Tuning a minibinder against Clostridium cytochrome b5

The starting design is an 86-residue minibinder that lays two helices against a helical surface of its target, cytochrome b5 from Clostridium. Every structure and binding effect here is predicted by computer, not measured.

Target sequence: MDKKSFLEERYCEINKLKNMLQTYPKEYCSTIIKVMESVCEDITSYLNKGKSKKDKKMRSTDNVFTKEQLSEYDGQNRNKIYIAVDGIVYDVTDKDTWSGGRHYGVAAGKDLTNYFNNCHKNQRDILNKLEIVGRLVD

Starting design: GEDEEEALEEIMEEFLLITIINTADVAEELFEEILNDDDDDDDDEIEEAFLSFLKKLMAFLKQYLALRRSRILRRAFRRRARRRRR

Backbone model:
């Protein structure tokens, strides 16, 4: 990925996260800030490497999931259980309330943004306690 | 007393959020200059300034997370019933 494309994509993510900090309820702020830190680290690492040796960028596109990839993490196809909310993918594998890939009838491996944004559900503290594994595209 | 301390911490969280947004705005301006394709004898200076603001932004992000962690630990403070200072 060339330098301009990388930087444009990463800073687009920063602006999205900045807007989320201003519009989302405060209980989401810790989660949003963890993702912002990760994106800032990626940018800093990229620019620092550009000054010296950086071959073999073993950079997998790793932290990026399509909806189809996310669907594999539903507790049935893989040992890991993931959900996505507002473009952020979380690992809920170790949460007993998500055992079997379900949480009060809601299936994992999906973009649950509408479920959480209807917001009268129990989403608030759960996201703050989860490990972030990546971002959802599409 | 302790209600006042919690109110101060809430104000500190709000201040950190505002500071994070403002720092990101400054970094955005520098980022746009990097995309403005000057050939670049200035490029190192602009990139260095951008990196400096990213480091500031990351420091504020870490401060916010540390404050949240500290508040969580204080709530767990009562679970140290076996620990008494005398």

The binder's first helix runs past target K26, K18, Y11 and L7, mixing salt bridges with nonpolar packing. Its second helix sets mostly hydrophobic side chains along the target from C29 to L47. Each step mutates the working design, the best so far. Mutations are always in the binder, and the residues they touch are the target's.

Q: Binder E28 hydrogen-bonds to target Y11 and N15 and pairs with K18, L51 rests on T44 and L47, and L65 covers S30, I33 and K34. How would E28Y, L51M and L65A change the interaction?

A: They would weaken it, by prediction. M51 keeps the same partners, but Y28 only packs against Y11, and A65 has no steady contact. The lost polar bonds and lost packing may both matter.

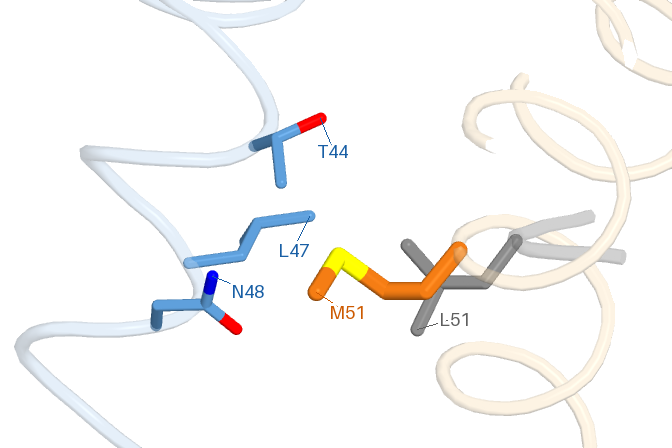
L51M beside target T44, L47 and N48, with the old side chain gray, the new one orange and target residues blue. In every panel, a dashed line is a polar contact in that particular model; the text goes by what most predictions agree on, which may be fewer bonds.

Q: Binder A24 makes a backbone hydrogen bond to target Y11, while E48 has no steady partner. Does the A24T, E48D variant show enhanced affinity?

A: Yes, predicted affinity is enhanced, and this becomes the working design. T24 trades that bond for packing on K18, and D48 forms a salt bridge with target K51. Either new contact could explain the gain.

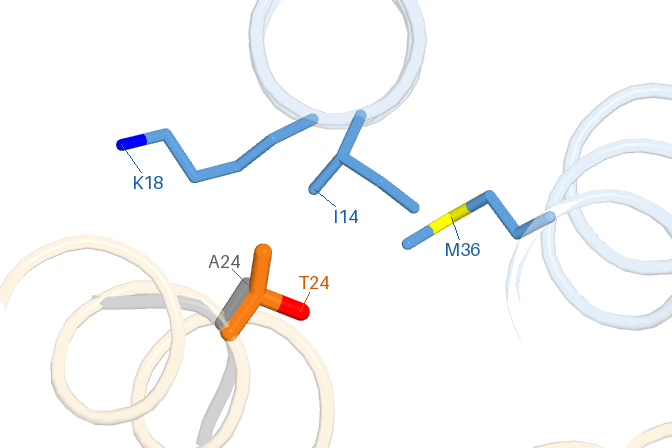
A24T near target I14, K18 and M36, with the old binder laid onto the new pose.

Q: Binder L35 lies on target L7, E8 and Y11, D48 pairs with K51, and Y64 lies on C29, S30 and I33. If we swap in L35S, D48E and Y64R, does the binder hold on any differently?

A: Yes, its predicted hold is far weaker, and no reliable bound arrangement emerges. Making two packing residues polar, at opposite ends of the interface, is a plausible cause.

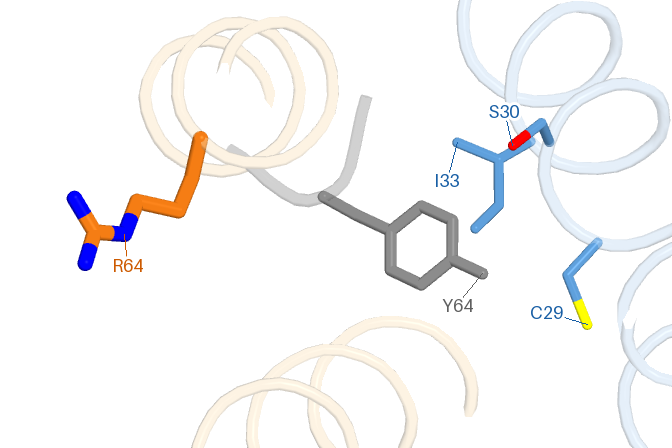
Y64R near target C29, S30 and I33, with the variant laid onto the earlier design's pose.

Q: Binder I34 grazes target L7, and L57 sits against C40. How would I34V and L57Y change the interaction?

A: They are expected to weaken it. Both keep their partners, yet binder E28 loses its hydrogen bond to N15 and some packing. Tyrosine may be too bulky here, though the contacts give no clear explanation.

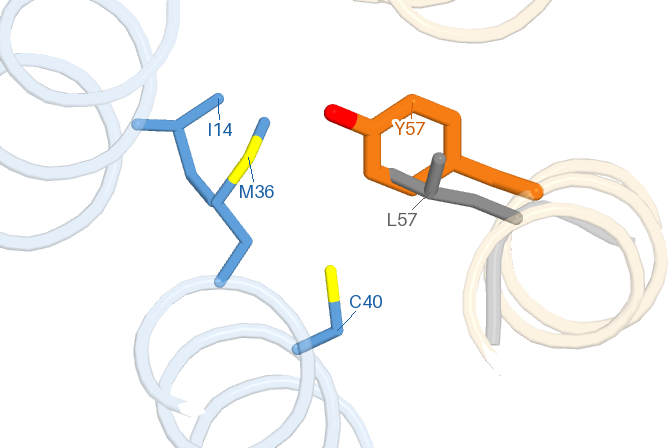
L57Y with target I14, M36 and C40.

Q: Binder D25 and E28 both pair with target K18, E28 also meets Y11 and N15, and L65 covers S30, I33 and K34. Does the D25L, E28Y, L65K variant show enhanced affinity?

A: No, computed affinity is greatly diminished. L25 packs on K18, Y28 hydrogen-bonds to Y11, and K65 pairs with E37 while still touching I33. These contacts apparently cannot repay the loss of both bridges to K18 and some of the leucine's packing.

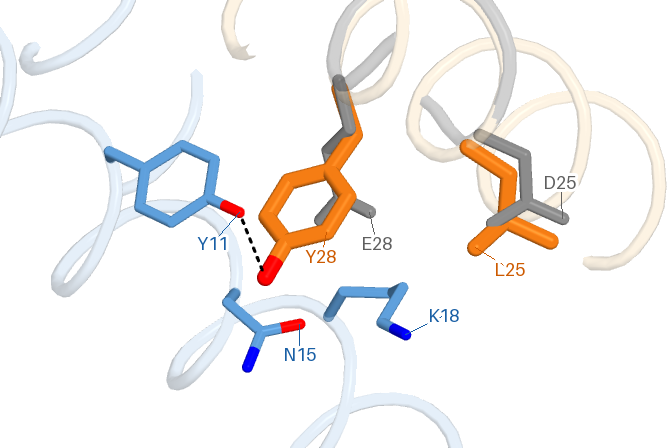
E28Y and D25L near target Y11, N15 and K18, with the old binder laid onto the new pose.

Q: Binder I21 touches target K18 and Q22, E28 engages Y11, N15 and K18, and K62 leans on E37. If we swap in I21L, E28L and K62R, does the binder hold on any differently?

A: Yes, it is predicted to hold on better, and all three carry forward. Binder L21 meets target L21 and Q22, L28 nestles against Y11, I14 and N15, and R62 bridges to both E37 and E41. Position 28 evidently needs no charge, and leucine may fit this partly nonpolar patch better than tyrosine, though the credit cannot be divided.

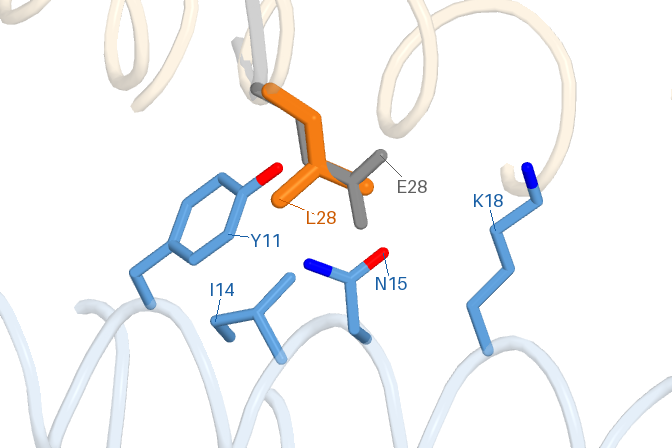
E28L with target Y11, I14, N15 and K18.

Q: Binder E10 pairs with target K26, Y64 lies on C29 and I33, and R68 brushes S30. How would E10K, Y64M and R68K change the interaction?

A: The prediction is that they would weaken it. K10 has no steady partner, as one might expect of a lysine near another lysine. M64 keeps only I33, and although K68 reaches C29, binder L17 leaves it.

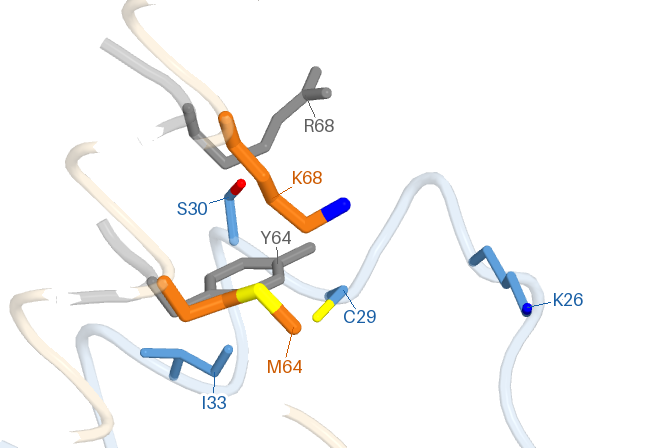
Y64M and R68K near target K26, C29, S30 and I33.

Q: Binder F31 contacts target L7, R10, Y11 and I43, while loop residue D37 and helix residue S70 have no steady partners. Does the F31M, D37V, S70E variant show enhanced affinity?

A: Yes, modelled affinity is enhanced, giving a new working design. M31 keeps all its partners but I43, and E70 stays unengaged. Binder V37 and L35 gain backbone hydrogen bonds to K4, and T24 reaches M36. Flexible methionine or the less charged loop may let this region settle more snugly.

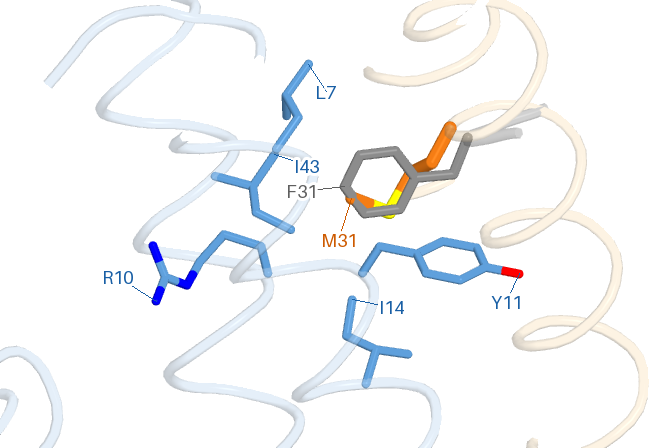
F31M with target L7, R10, Y11, I14 and I43.

Q: Binder E10 pairs with target K26, R62 pairs with E37 and E41, and Y64 covers C29 and I33. If we swap in E10Q, R62G and Y64A, does the binder hold on any differently?

A: Yes, it loses some of its predicted hold. All three replacements merely skim the target. The vanished salt bridges and aromatic packing probably explain the decline.

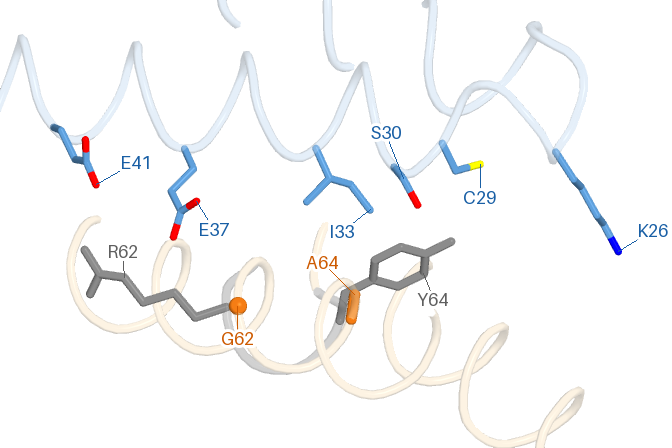
Y64A and R62G near target K26, C29, S30, I33, E37 and E41.

Q: Binder L35 sits on target K4, L7 and E8, L51 on T44 and L47, and L61 on I33, M36 and E37. How would L35F, L51F and L61P change the interaction?

A: They would sharply weaken the modelled interaction. F51 keeps its partners, F35 exchanges K4 for Y11, and P61 retains only I33. The loop's links to K3 and K4 also disappear. Proline disrupts helices, making it a likely contributor.

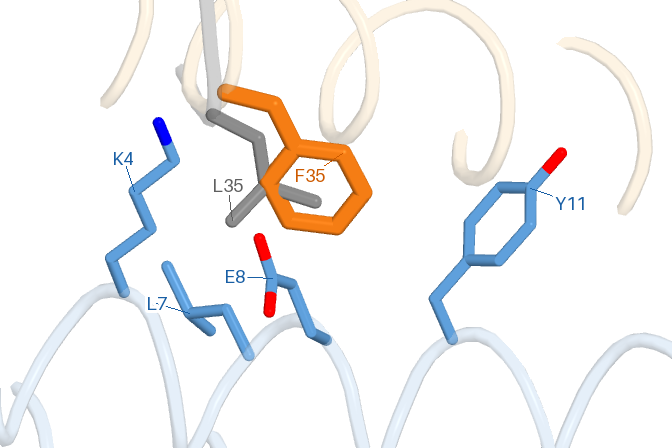
L35F with target K4, L7, E8 and Y11.

Q: Binder L16 has no steady target contact, and loop residue D43 pairs with target K3. Does the L16I, D43E variant show enhanced affinity?

A: No, predicted affinity is comparable, so the working design stays. I16 remains unengaged and E43 keeps the bridge, although binder V37 loses its bond to K4. Either acid seems able to reach K3.

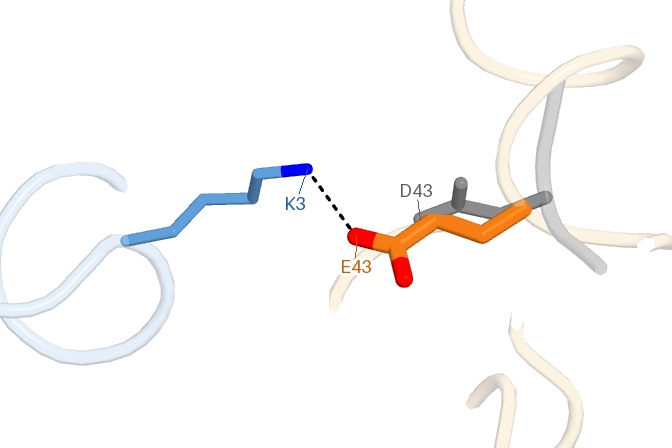
D43E with target K3.

Q: Binder E13 grazes target K26, L57 meets C40, and L61 covers I33, M36 and E37. If we swap in E13D, L57F and L61K, does the binder hold on any differently?

A: Yes, the computed hold is much weaker. D13 makes no steady contact, F57 adds M36, and K61 loses M36 without forming a bridge to E37. A charge in this nonpolar patch may be costly, as may a ring at 57.

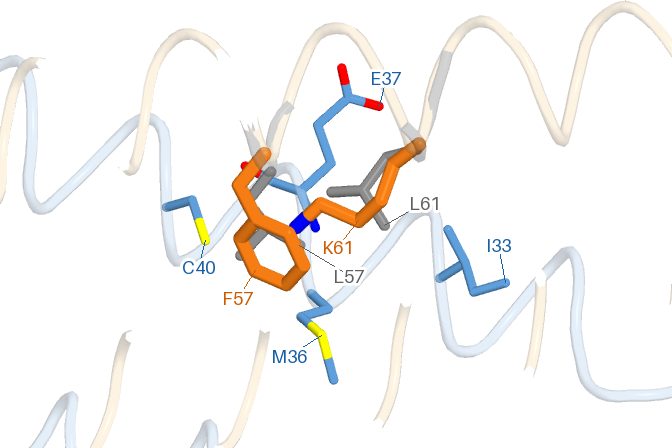
L61K and L57F near target I33, M36, E37 and C40, with the old binder laid onto the new pose.

Q: Binder I20 lightly touches target L21, I33 and M36, L35 rests on K4, L7 and E8, and M58 lies on C40 and E41. How would I20L, L35T and M58F change the interaction?

A: They are predicted to weaken it greatly, leaving no dependable placement on the target. Threonine may cover too little at 35, or phenylalanine may crowd 58, but there are no contacts to check this against.

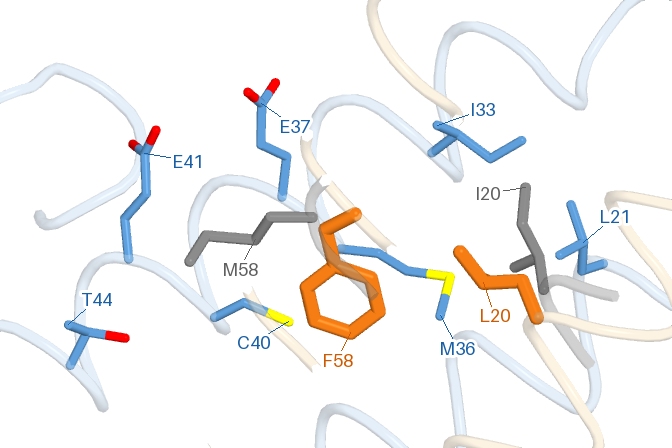
M58F and I20L near target L21, I33, M36, E37, C40, E41 and T44, with the variant laid onto the earlier design's pose.

Q: Binder E13 skims target K26, and D25 pairs with K18. Does the E13K, D25E variant show enhanced affinity?

A: No, expected affinity is diminished. E25 keeps the bridge and adds packing on K18, while K13 has no steady contact. Repulsion from K26 is possible, but the longer acid cannot be ruled out.

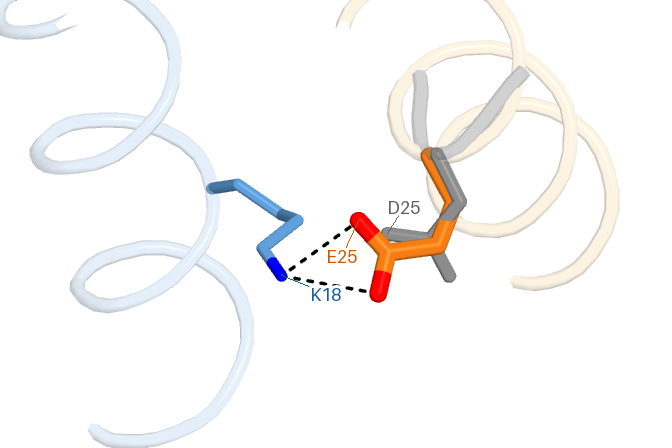
D25E with target K18.

Q: Binder E5 has no steady partner, and L61 covers target I33, M36 and E37. If we swap in E5T and L61Q, does the binder hold on any differently?

A: Not really; the predicted hold is about as before, and neither mutation is kept. T5 stays unengaged, and Q61 retains all three partners. Glutamine is neutral and suits helices, which may be why it can replace leucine here.

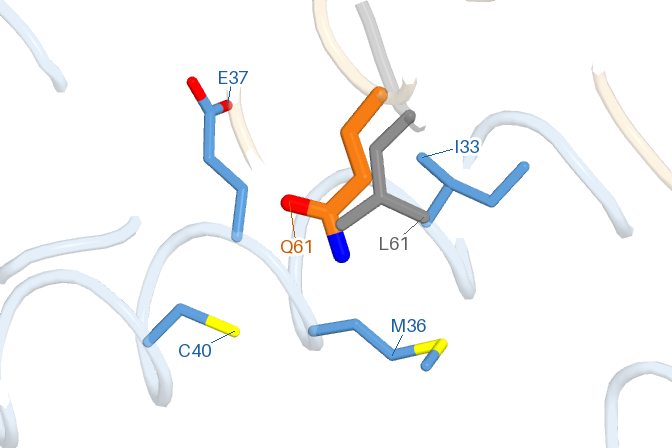
L61Q with target I33, M36, E37 and C40.

Q: Binder E14 brushes target K26, E32 packs against and hydrogen-bonds to Y11, and L61 covers I33, M36 and E37. How would E14D, E32A and L61Q change the interaction?

A: They likely wouldn't change it, by prediction, so the working design stands. D14 gains a bridge to K26, A32 nearly loses Y11, and Q61 again keeps its partners. Binder V37 loses its bond to K4. The gains and losses may cancel.

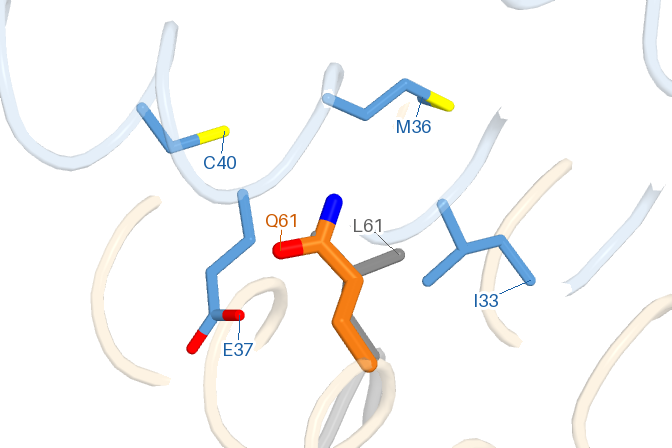
L61Q beside target I33, M36, E37 and C40.

Q: Binder L54 contacts target C40 and I43, M58 contacts C40 and E41, and L65 covers S30, I33 and K34. Does the L54W, M58N, L65Q variant show enhanced affinity?

A: No, predicted affinity falls steeply. W54 adds I14 and Q65 hydrogen-bonds to S30, but N58 hardly reaches the target. Binder T24 and M31 also lose packing, suggesting that the large tryptophan may disturb the first helix's fit.

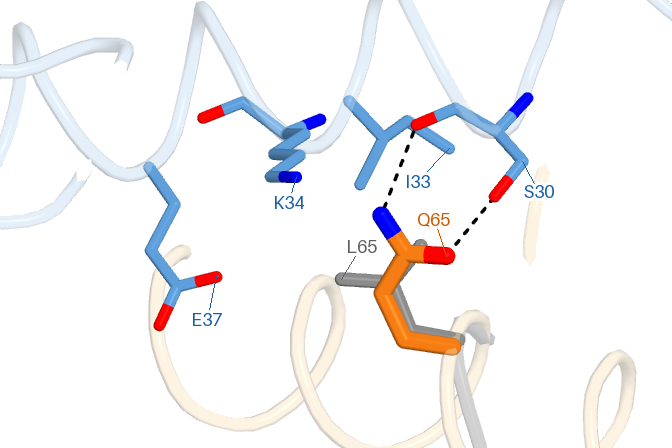
L65Q with target S30, I33, K34 and E37.

Q: Binder E13 grazes target K26, L54 sits on C40 and I43, and Y64 lies on C29 and I33. If we swap in E13V, L54G and Y64Q, does the binder hold on any differently?

A: Yes, it loses much of its modelled hold. None of the replacements makes a steady contact, the binder shifts, and its L57 and M58 leave C40. Glycine probably leaves a gap and loosens the helix.

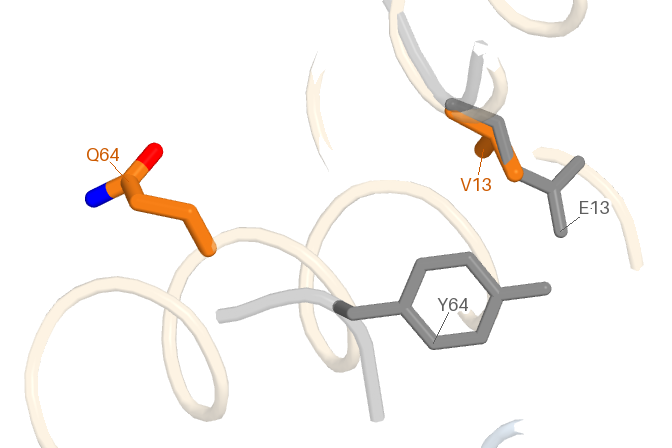
Y64Q and E13V, with the old binder laid onto the new pose and no target residue close enough to draw.

The best design overall is the one formed at the F31M step. It carries I21L, A24T, E28L, F31M, D37V, E48D, K62R and S70E. Its predicted binding is far better than the start's, and its interface is modelled with confidence.

Final design: GEDEEEALEEIMEEFLLITILNTTDVALELMEEILNVDDDDDDDEIEDAFLSFLKKLMAFLRQYLALRRERILRRAFRRRARRRRR

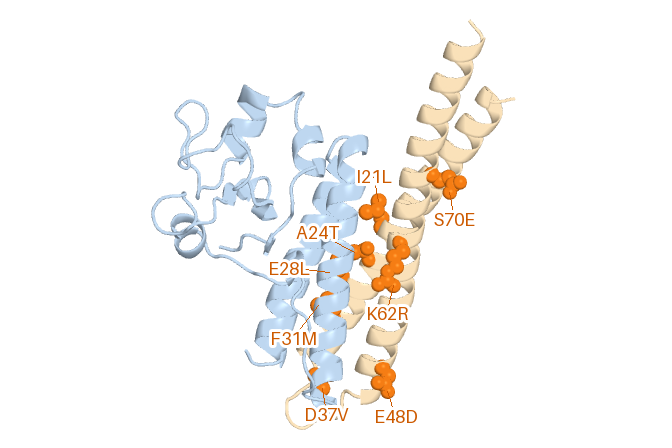
The whole final complex, with the target pale blue, the binder pale orange and side chains that differ from the start as orange spheres.

What does this target want? Most mutations were tested in groups, so individual preferences are inferences. The predictions favor medium-sized nonpolar side chains along the first helix: binder L21 against target L21 and Q22, L28 against Y11 and I14, and M31 and L35 around L7. On the second helix, they favor keeping binder L54, L57 and M58 around target C40, F50 and L51 by L47, and Y64 and L65 over I33. Position 61 accepts leucine or glutamine.

Around this core, the predictions favor complementary charges: acids at binder 10, 25, 43 and 47 for target K26, K18 and K3, and arginine at 62 for target E37 and E41. They disfavor variants with lysine near target K26, proline or lysine at binder 61, new aromatic rings at 28, 35, 51, 54, 57 or 58, and small or polar replacements at 35, 54, 58, 64 and 65.